Mutations in a minibinder against a Ligilactobacillus dithiol-disulfide isomerase

Our target was a dithiol-disulfide isomerase from Ligilactobacillus, or possibly one domain of it. The site was built from helices and nearby loops, with a mixture of hydrophobic and polar side chains.

Target sequence: MLELYLFINPLGSTCYHAEQNILKLVELSKSKIRFKFVPLLNINSISSIMSSYGIDACDLKKRNQISQVLFRSAIDYKAAMFQGTKRGRKFLMTIQQEIHENHRDYTDELVLESAEKSRLDVEMFLADRQSDLAVKCFKQDQKLAADLKVQTHPTLVVYNLAGYDCGFSIKDCDSLEALEDLLLSNDPKDFICDDARGALKKNLHTNLHPLFKQK

Starting minibinder, 68 residues: GPLTPEEHREQFREALKFVRQMLNEGGGDVKEMLEALIDAAQKVSGLSLDELISSDEQRELIEEIRRR

Backbone model:
Amino acid sequence: MLELYLFINPLGSTCYHAEQNILKLVELSKSKIRFKFVPLLNINSISSIMSSYGIDACDLKKRNQISQVLFRSAIDYKAAMFQGTKRGRKFLMTIQQEIHENHRDYTDELVLESAEKSRLDVEMFLADRQSDLAVKCFKQDQKLAADLKVQTHPTLVVYNLAGYDCGFSIKDCDSLEALEDLLLSNDPKDFICDDARGALKKNLHTNLHPLFKQK
Amino acid sequence: GPLTPEEHREQFREALKFVRQMLNEGGGDVKEMLEALIDAAQKVSGLSLDELISSDEQRELIEEIRRR
């Protein structure tokens, strides 16, 4: 069974599109796919948001505001996930739709509206979004990214591809057709994982990058 | 209008609190985040790093991250 981890910026438009592609990929698959959207916050997350709004990289006041909103959005997503992965993903993607398609700001009003639309228990969610447990779950996500050496987003990490016991990373997640061809083919496309970093005769897929096995 | 030196130190202090938070939460790029922050703060304020630092706690945090 394929296992997918998509590392995302919760407020990034490119990550929103990659998430949509993963959902479509799962619908197209004849076999069950296990998948998770994992928040990753680093300098790239902050810089990409600032760049997308045309904000001067040296504007420290705006940088502080963006950093706080990014952290808030990641914690809110982890808190929503306490009520189930399907509802948590609906919460995340409802917010992303409003931000990127309807040009709304990340505000408490949007958060509450999205929690209601996602059928969250709102009172429980409001408690959970302030909890140490939500922050601990976020910290575990950052450790997972560090263990897998994922530093950019979107990055898709794939396990159990064609029976290989190593993981693969994919950075170009914007083509559903490419992901389908790569991940849902019955014939492993000319790639070999020897020791996750093995010297092969050639790498025939520039989009697949072997990783050390991680569980 | 333009920020005073004290206001620049306040913004730098807030940014360092976030860097400390990311350090505690296991952020992988905390050193790169710190160096980008220091560069941006010096450029926007015209102050040196020594002039931006307002406590020994801040200095120790910066030195701790730079040693990584």

The binder met this site with its first two helices and the loop between them. A script chose the mutations, and each mutant was compared with its parent, the best design up to that point. All structures and effects came from a structure prediction model, so real binding may differ.

Mutant 1. Q11A+F18L ranked far lower than the starting design. In the parent, binder Gln11 lay against target Leu60 and Lys61 and hydrogen-bonded to Asn64, while binder Phe18 rested on target Ile46 and Ser67. The mutant could not be placed reliably on the target, and with both first-helix residues changed, this comparison could not divide the blame.

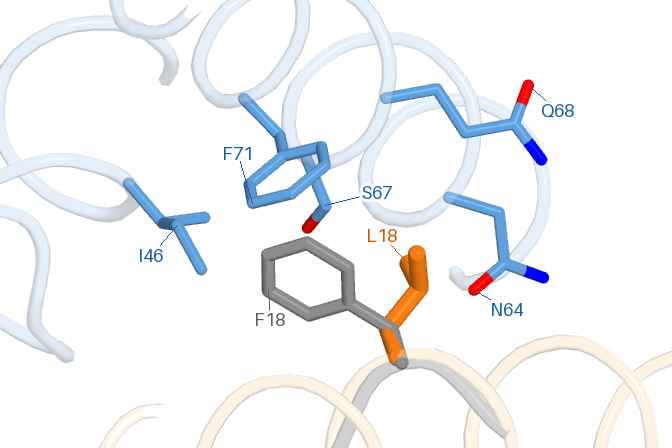
F18L laid onto the parent's pose near target Ile46, Ser67 and Phe71, with the old side chain gray, the new one orange and target residues blue. Only one of the repeated predictions is pictured each time, with dashes for its possible hydrogen bonds; a bond that most other predictions lack is treated as absent in the text.

Mutant 2. E14D+L37V increased predicted affinity and became the parent. Binder position 14 stayed at the margin, near target Asn64. On the second helix, Leu37 had leaned on target Leu60, whereas Val37 only grazed Leu60 and Arg63. Meanwhile, binder Ala15 gained contact with target Leu60, and binder Glu25 with target Val135. Perhaps the smaller valine let the first helix settle closer.

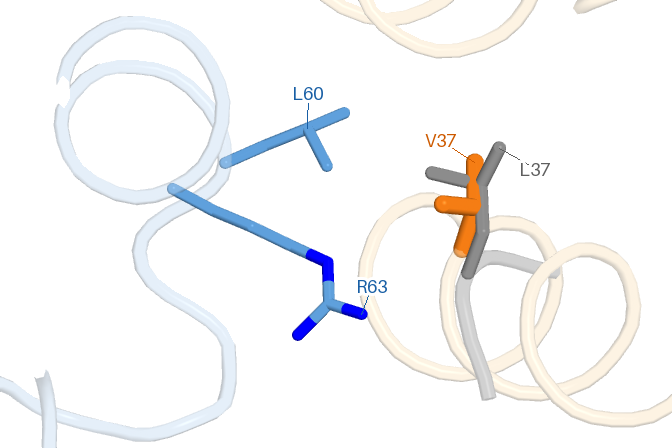
L37V beside target Leu60 and Arg63.

Mutant 3. N24D was predicted to be tolerated, with no real gain, so the parent stayed. Binder residue 24 hydrogen-bonded to target Lys139 through its backbone both before and after, which probably explained why an added negative charge mattered so little.

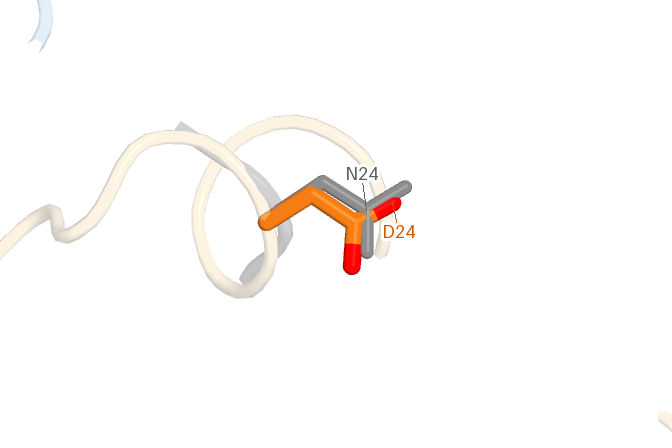
N24D, with no target residue close enough to be drawn.

Mutant 4. A15F+F18L was expected to be a much weaker binder. The parent's Ala15 had sat against target Leu60, and its Phe18 against target Ser67 and Phe71, but the mutant gave no dependable complex. Crowding at position 15, loss of the ring at position 18, or both could have been responsible.

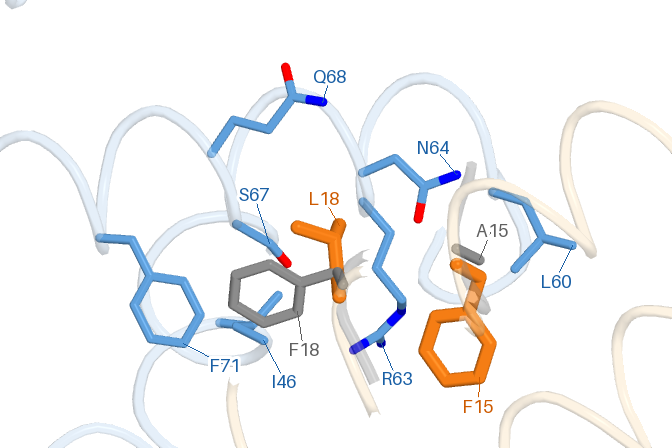
A15F and F18L among target residues including Leu60, Asn64, Ser67 and Phe71.

Mutant 5. Q21R+E25S ranked about level with the parent and was not kept. Binder Arg21 lay on target Phe71 as the glutamine had, and binder Ser25 still met target Phe138, though no longer Val135. Either both mutations were mild or their effects cancelled.

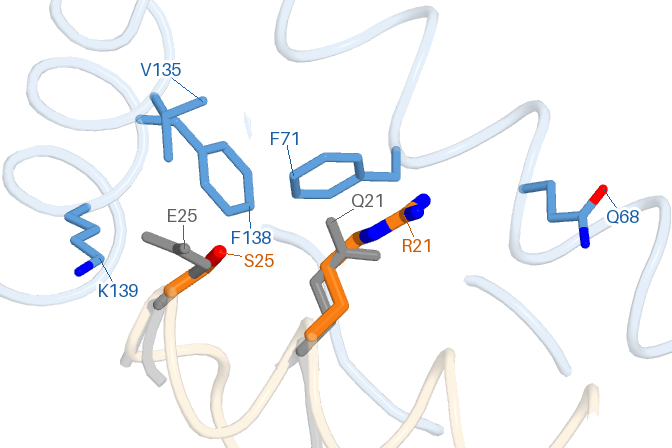
Q21R and E25S near target Phe71, Val135 and Phe138.

Mutant 6. With F18H+G28L, predicted affinity decreased sharply. Binder His18 hydrogen-bonded to target Ser67 and touched Gln68, but gave up the contact with Phe71. In the binder's loop, Gly28 had had no consistent partner, and Leu28 merely brushed target Leu41 and Asn42. Binder Gln11 also lost its contacts with target Leu60 and Lys61 and its backbone hydrogen bond to Asn64. A polar ring may have been a poor substitute for phenylalanine, although the loop mutation could have contributed.

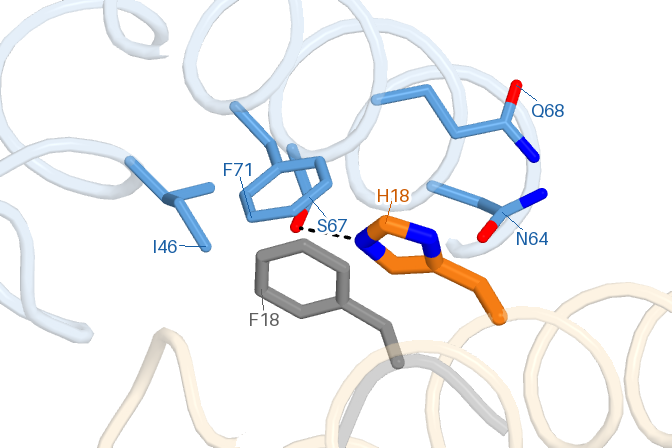
F18H near target Ser67, Gln68 and Phe71.

Mutant 7. A40Y was predicted to be severely damaging. Binder Ala40, on the second helix, had sat directly against Cys58 in a target loop, and with tyrosine there, no convincing bound arrangement emerged. The likely reason was that a space suited to a methyl group could not hold a large ring.

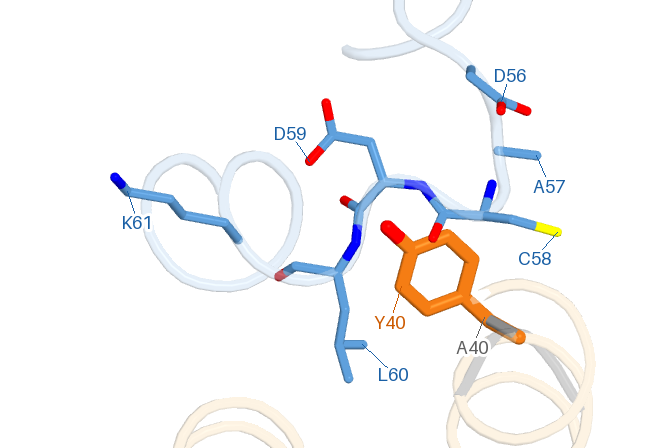
A40Y laid onto the parent's pose, beside target Ala57, Cys58, Asp59 and Leu60.

Mutant 8. D14E ranked higher and was carried forward. The restored binder glutamate only skimmed target Asn64, as aspartate had, but binder Gln11 regained a hydrogen bond to that asparagine. Glutamate's greater preference for helices may have helped. The new parent differed from the start by L37V alone, so the earlier gain could now be credited to the valine.

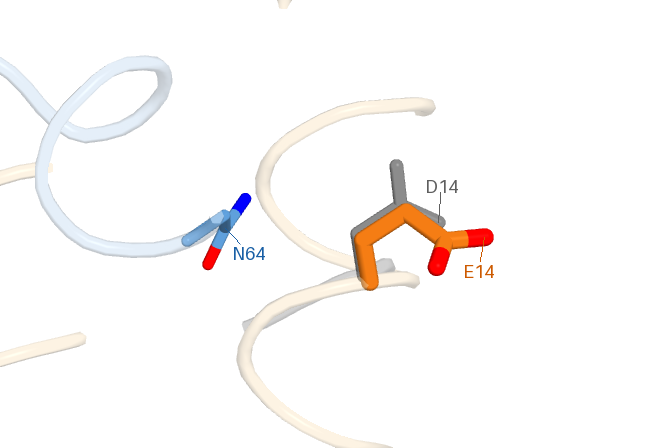
D14E next to target Asn64.

Mutant 9. F18L on its own greatly decreased predicted affinity. Binder Phe18 had spanned target Ile46, Ser67 and Phe71. Leucine kept Ser67 but traded the hydrophobic partners for polar Asn64 and Gln68. Other contacts shifted too, and binder Ala15 lost its backbone hydrogen bond to target Asn64. Being hydrophobic was apparently not enough here without the reach and flat face of the ring. This mutation might also have sufficed to sink mutants 1 and 4.

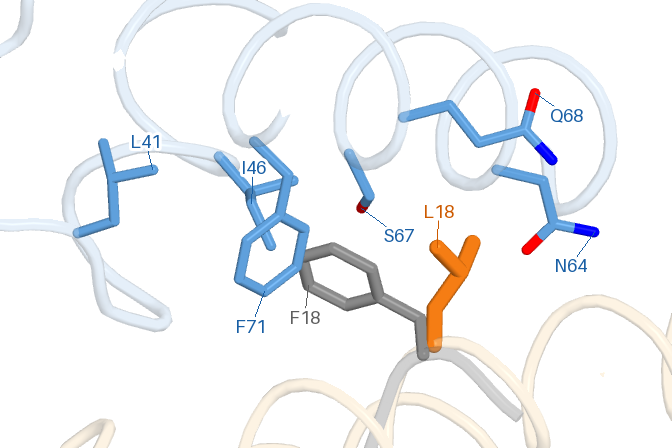
F18L among target Ile46, Asn64, Ser67, Gln68 and Phe71.

Mutant 10. F18E was expected to bind far more weakly, and its position on the target was left uncertain. It removed the binder's ring from between target Ile46 and Phe71 and offered a carboxylate instead, a group that would presumably be costly to bury among such neighbours.

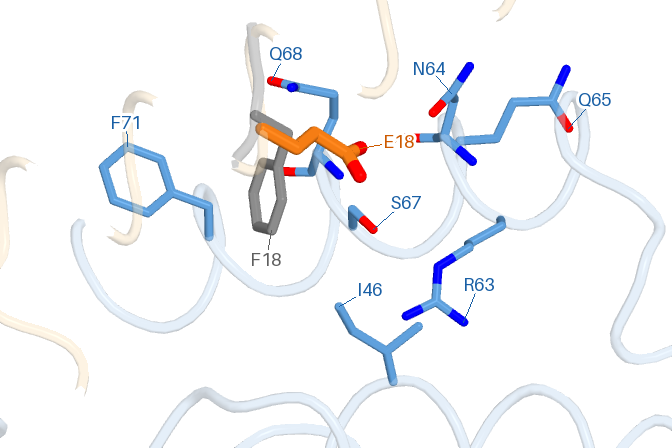
F18E laid onto the parent's pose, near target Ile46, Ser67 and Phe71.

Mutant 11. M33A ranked far below the parent. Binder Met33 had reached from the second helix to target Asn42, whereas alanine made no lasting contact. Binder Asp29 also lost touch with target Asn42, and binder Met22 with target Leu41 and Phe138. The long methionine therefore seemed to support a whole corner of the interface.

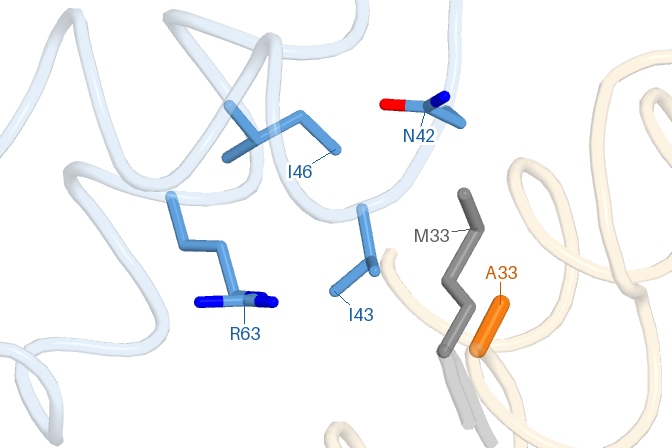
M33A near target Asn42, Ile43, Ile46 and Arg63.

Mutant 12. Q11N+N24R was predicted to be highly damaging. No trustworthy complex remained to compare with the parent, in which binder Gln11 engaged target Leu60, Lys61 and Asn64, and binder Asn24 bonded to target Lys139. Since position 24 used its backbone and had accepted aspartate, shortening Gln11 was the likelier cause, but the arginine could not be excluded.

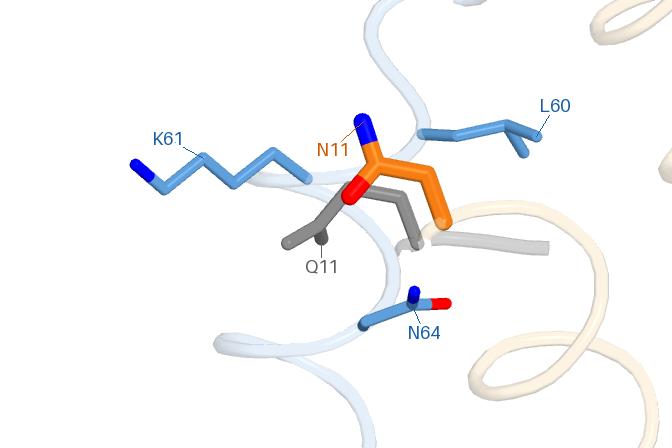
Q11N beside target Leu60, Lys61 and Asn64.

Mutant 13. E25V was predicted to be advantageous and gave us a new parent. Binder Glu25 had touched target Val135 and Phe138, while valine nestled against Phe71, Phe138 and Lys139. Binder Met22 switched from target Phe138 to Phe71, and binder Asn24 lost its backbone bond to target Lys139. A compact hydrophobic side chain plausibly suited this aromatic patch well enough to outweigh that loss.

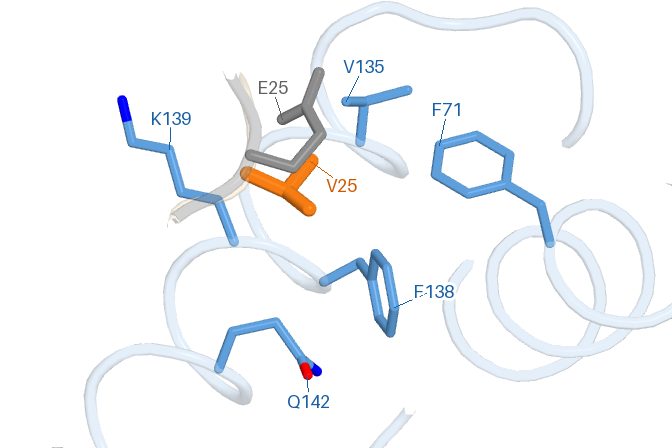
E25V among target Phe71, Val135, Phe138 and Lys139.

Mutant 14. E14M left predicted affinity essentially unchanged, and glutamate was retained. The binder's methionine made only glancing contact with target Asn64 and Gln68, much as glutamate had with Asn64. At this edge, a hydrophobic side chain probably had little surface to bury.

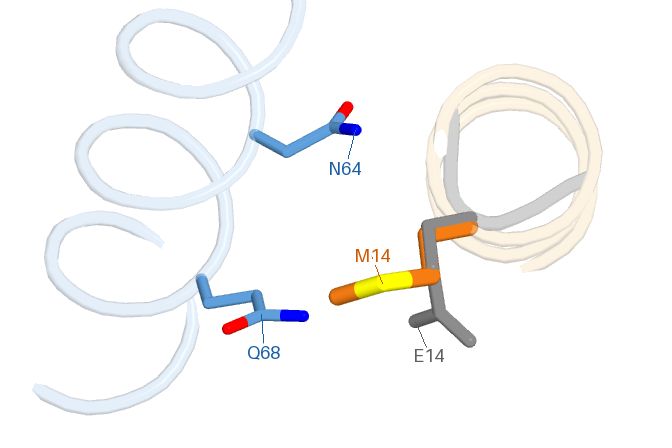
E14M near target Asn64 and Gln68.

Mutant 15. V25Q was expected to be a weaker binder than the parent. Binder Gln25 kept contact with target Phe138 but not with Phe71 or Lys139, and binder Met22 also left target Phe71. The backbone bond from binder Asn24 to target Lys139 returned, suggesting again that it was worth less than the hydrophobic fit.

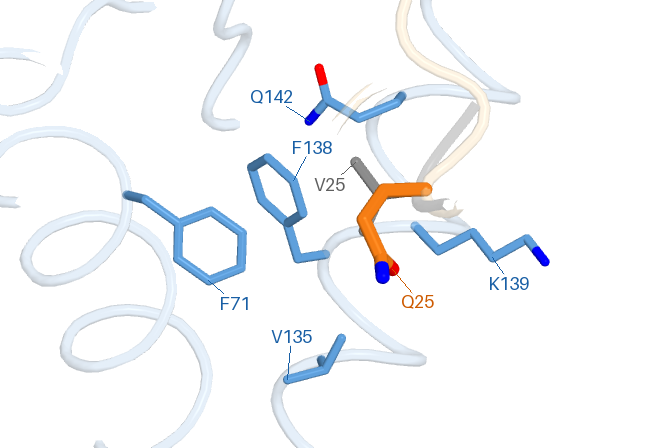
V25Q near target Phe71, Phe138 and Lys139.

Mutant 16. Q21T ranked about the same and was not adopted. Binder Thr21 still met target Phe71 but lacked glutamine's hydrogen bond to target Gln68. Binder Met22 and Val25 both lost contact with target Phe71, while binder Asn24 regained its backbone bond to target Lys139. The contacts did not explain why these losses cost so little.

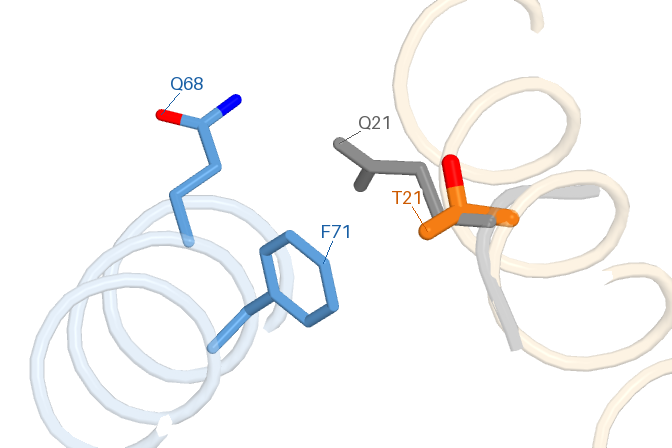
Q21T beside target Gln68 and Phe71.

The best design overall was mutant 13, which carried E25V+L37V relative to the start. It ranked far higher than the starting design, and its interface was predicted with confidence.

Final sequence: GPLTPEEHREQFREALKFVRQMLNVGGGDVKEMLEAVIDAAQKVSGLSLDELISSDEQRELIEEIRRR

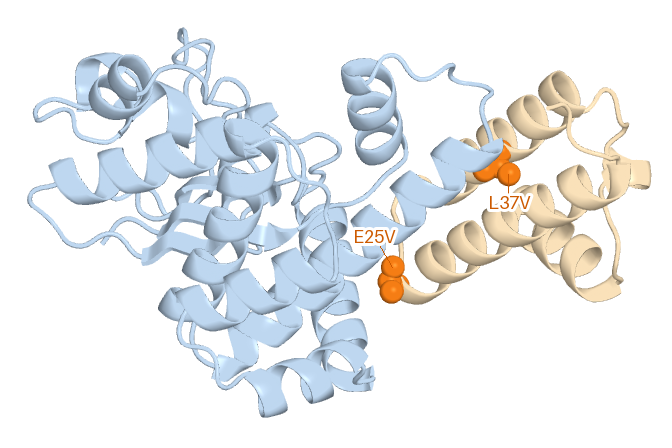
The whole final complex, with the target pale blue, the binder pale orange and the side chains changed by E25V+L37V as orange spheres.

So what did this target want from a binder? On the first helix, the predictions favored phenylalanine at position 18, against target Ile46, Ser67 and Phe71, and a compact hydrophobic valine at 25, against target Phe71, Phe138 and Lys139. The best design also kept Gln11 and Ala15 facing target Leu60 and Asn64, although neither was mutated alone. On the second helix, the predictions favored a long methionine at 33 beside target Asn42, valine over leucine at 37, and a small alanine at 40 against target Cys58.

Binder positions 14, 21 and 24 accepted some variation, though glutamate outranked aspartate at 14. The changes to avoid, according to the predictions, were removing the ring at 18, truncating Met33, putting a bulky ring at 40 and, less severely, replacing Val25 with a longer polar side chain.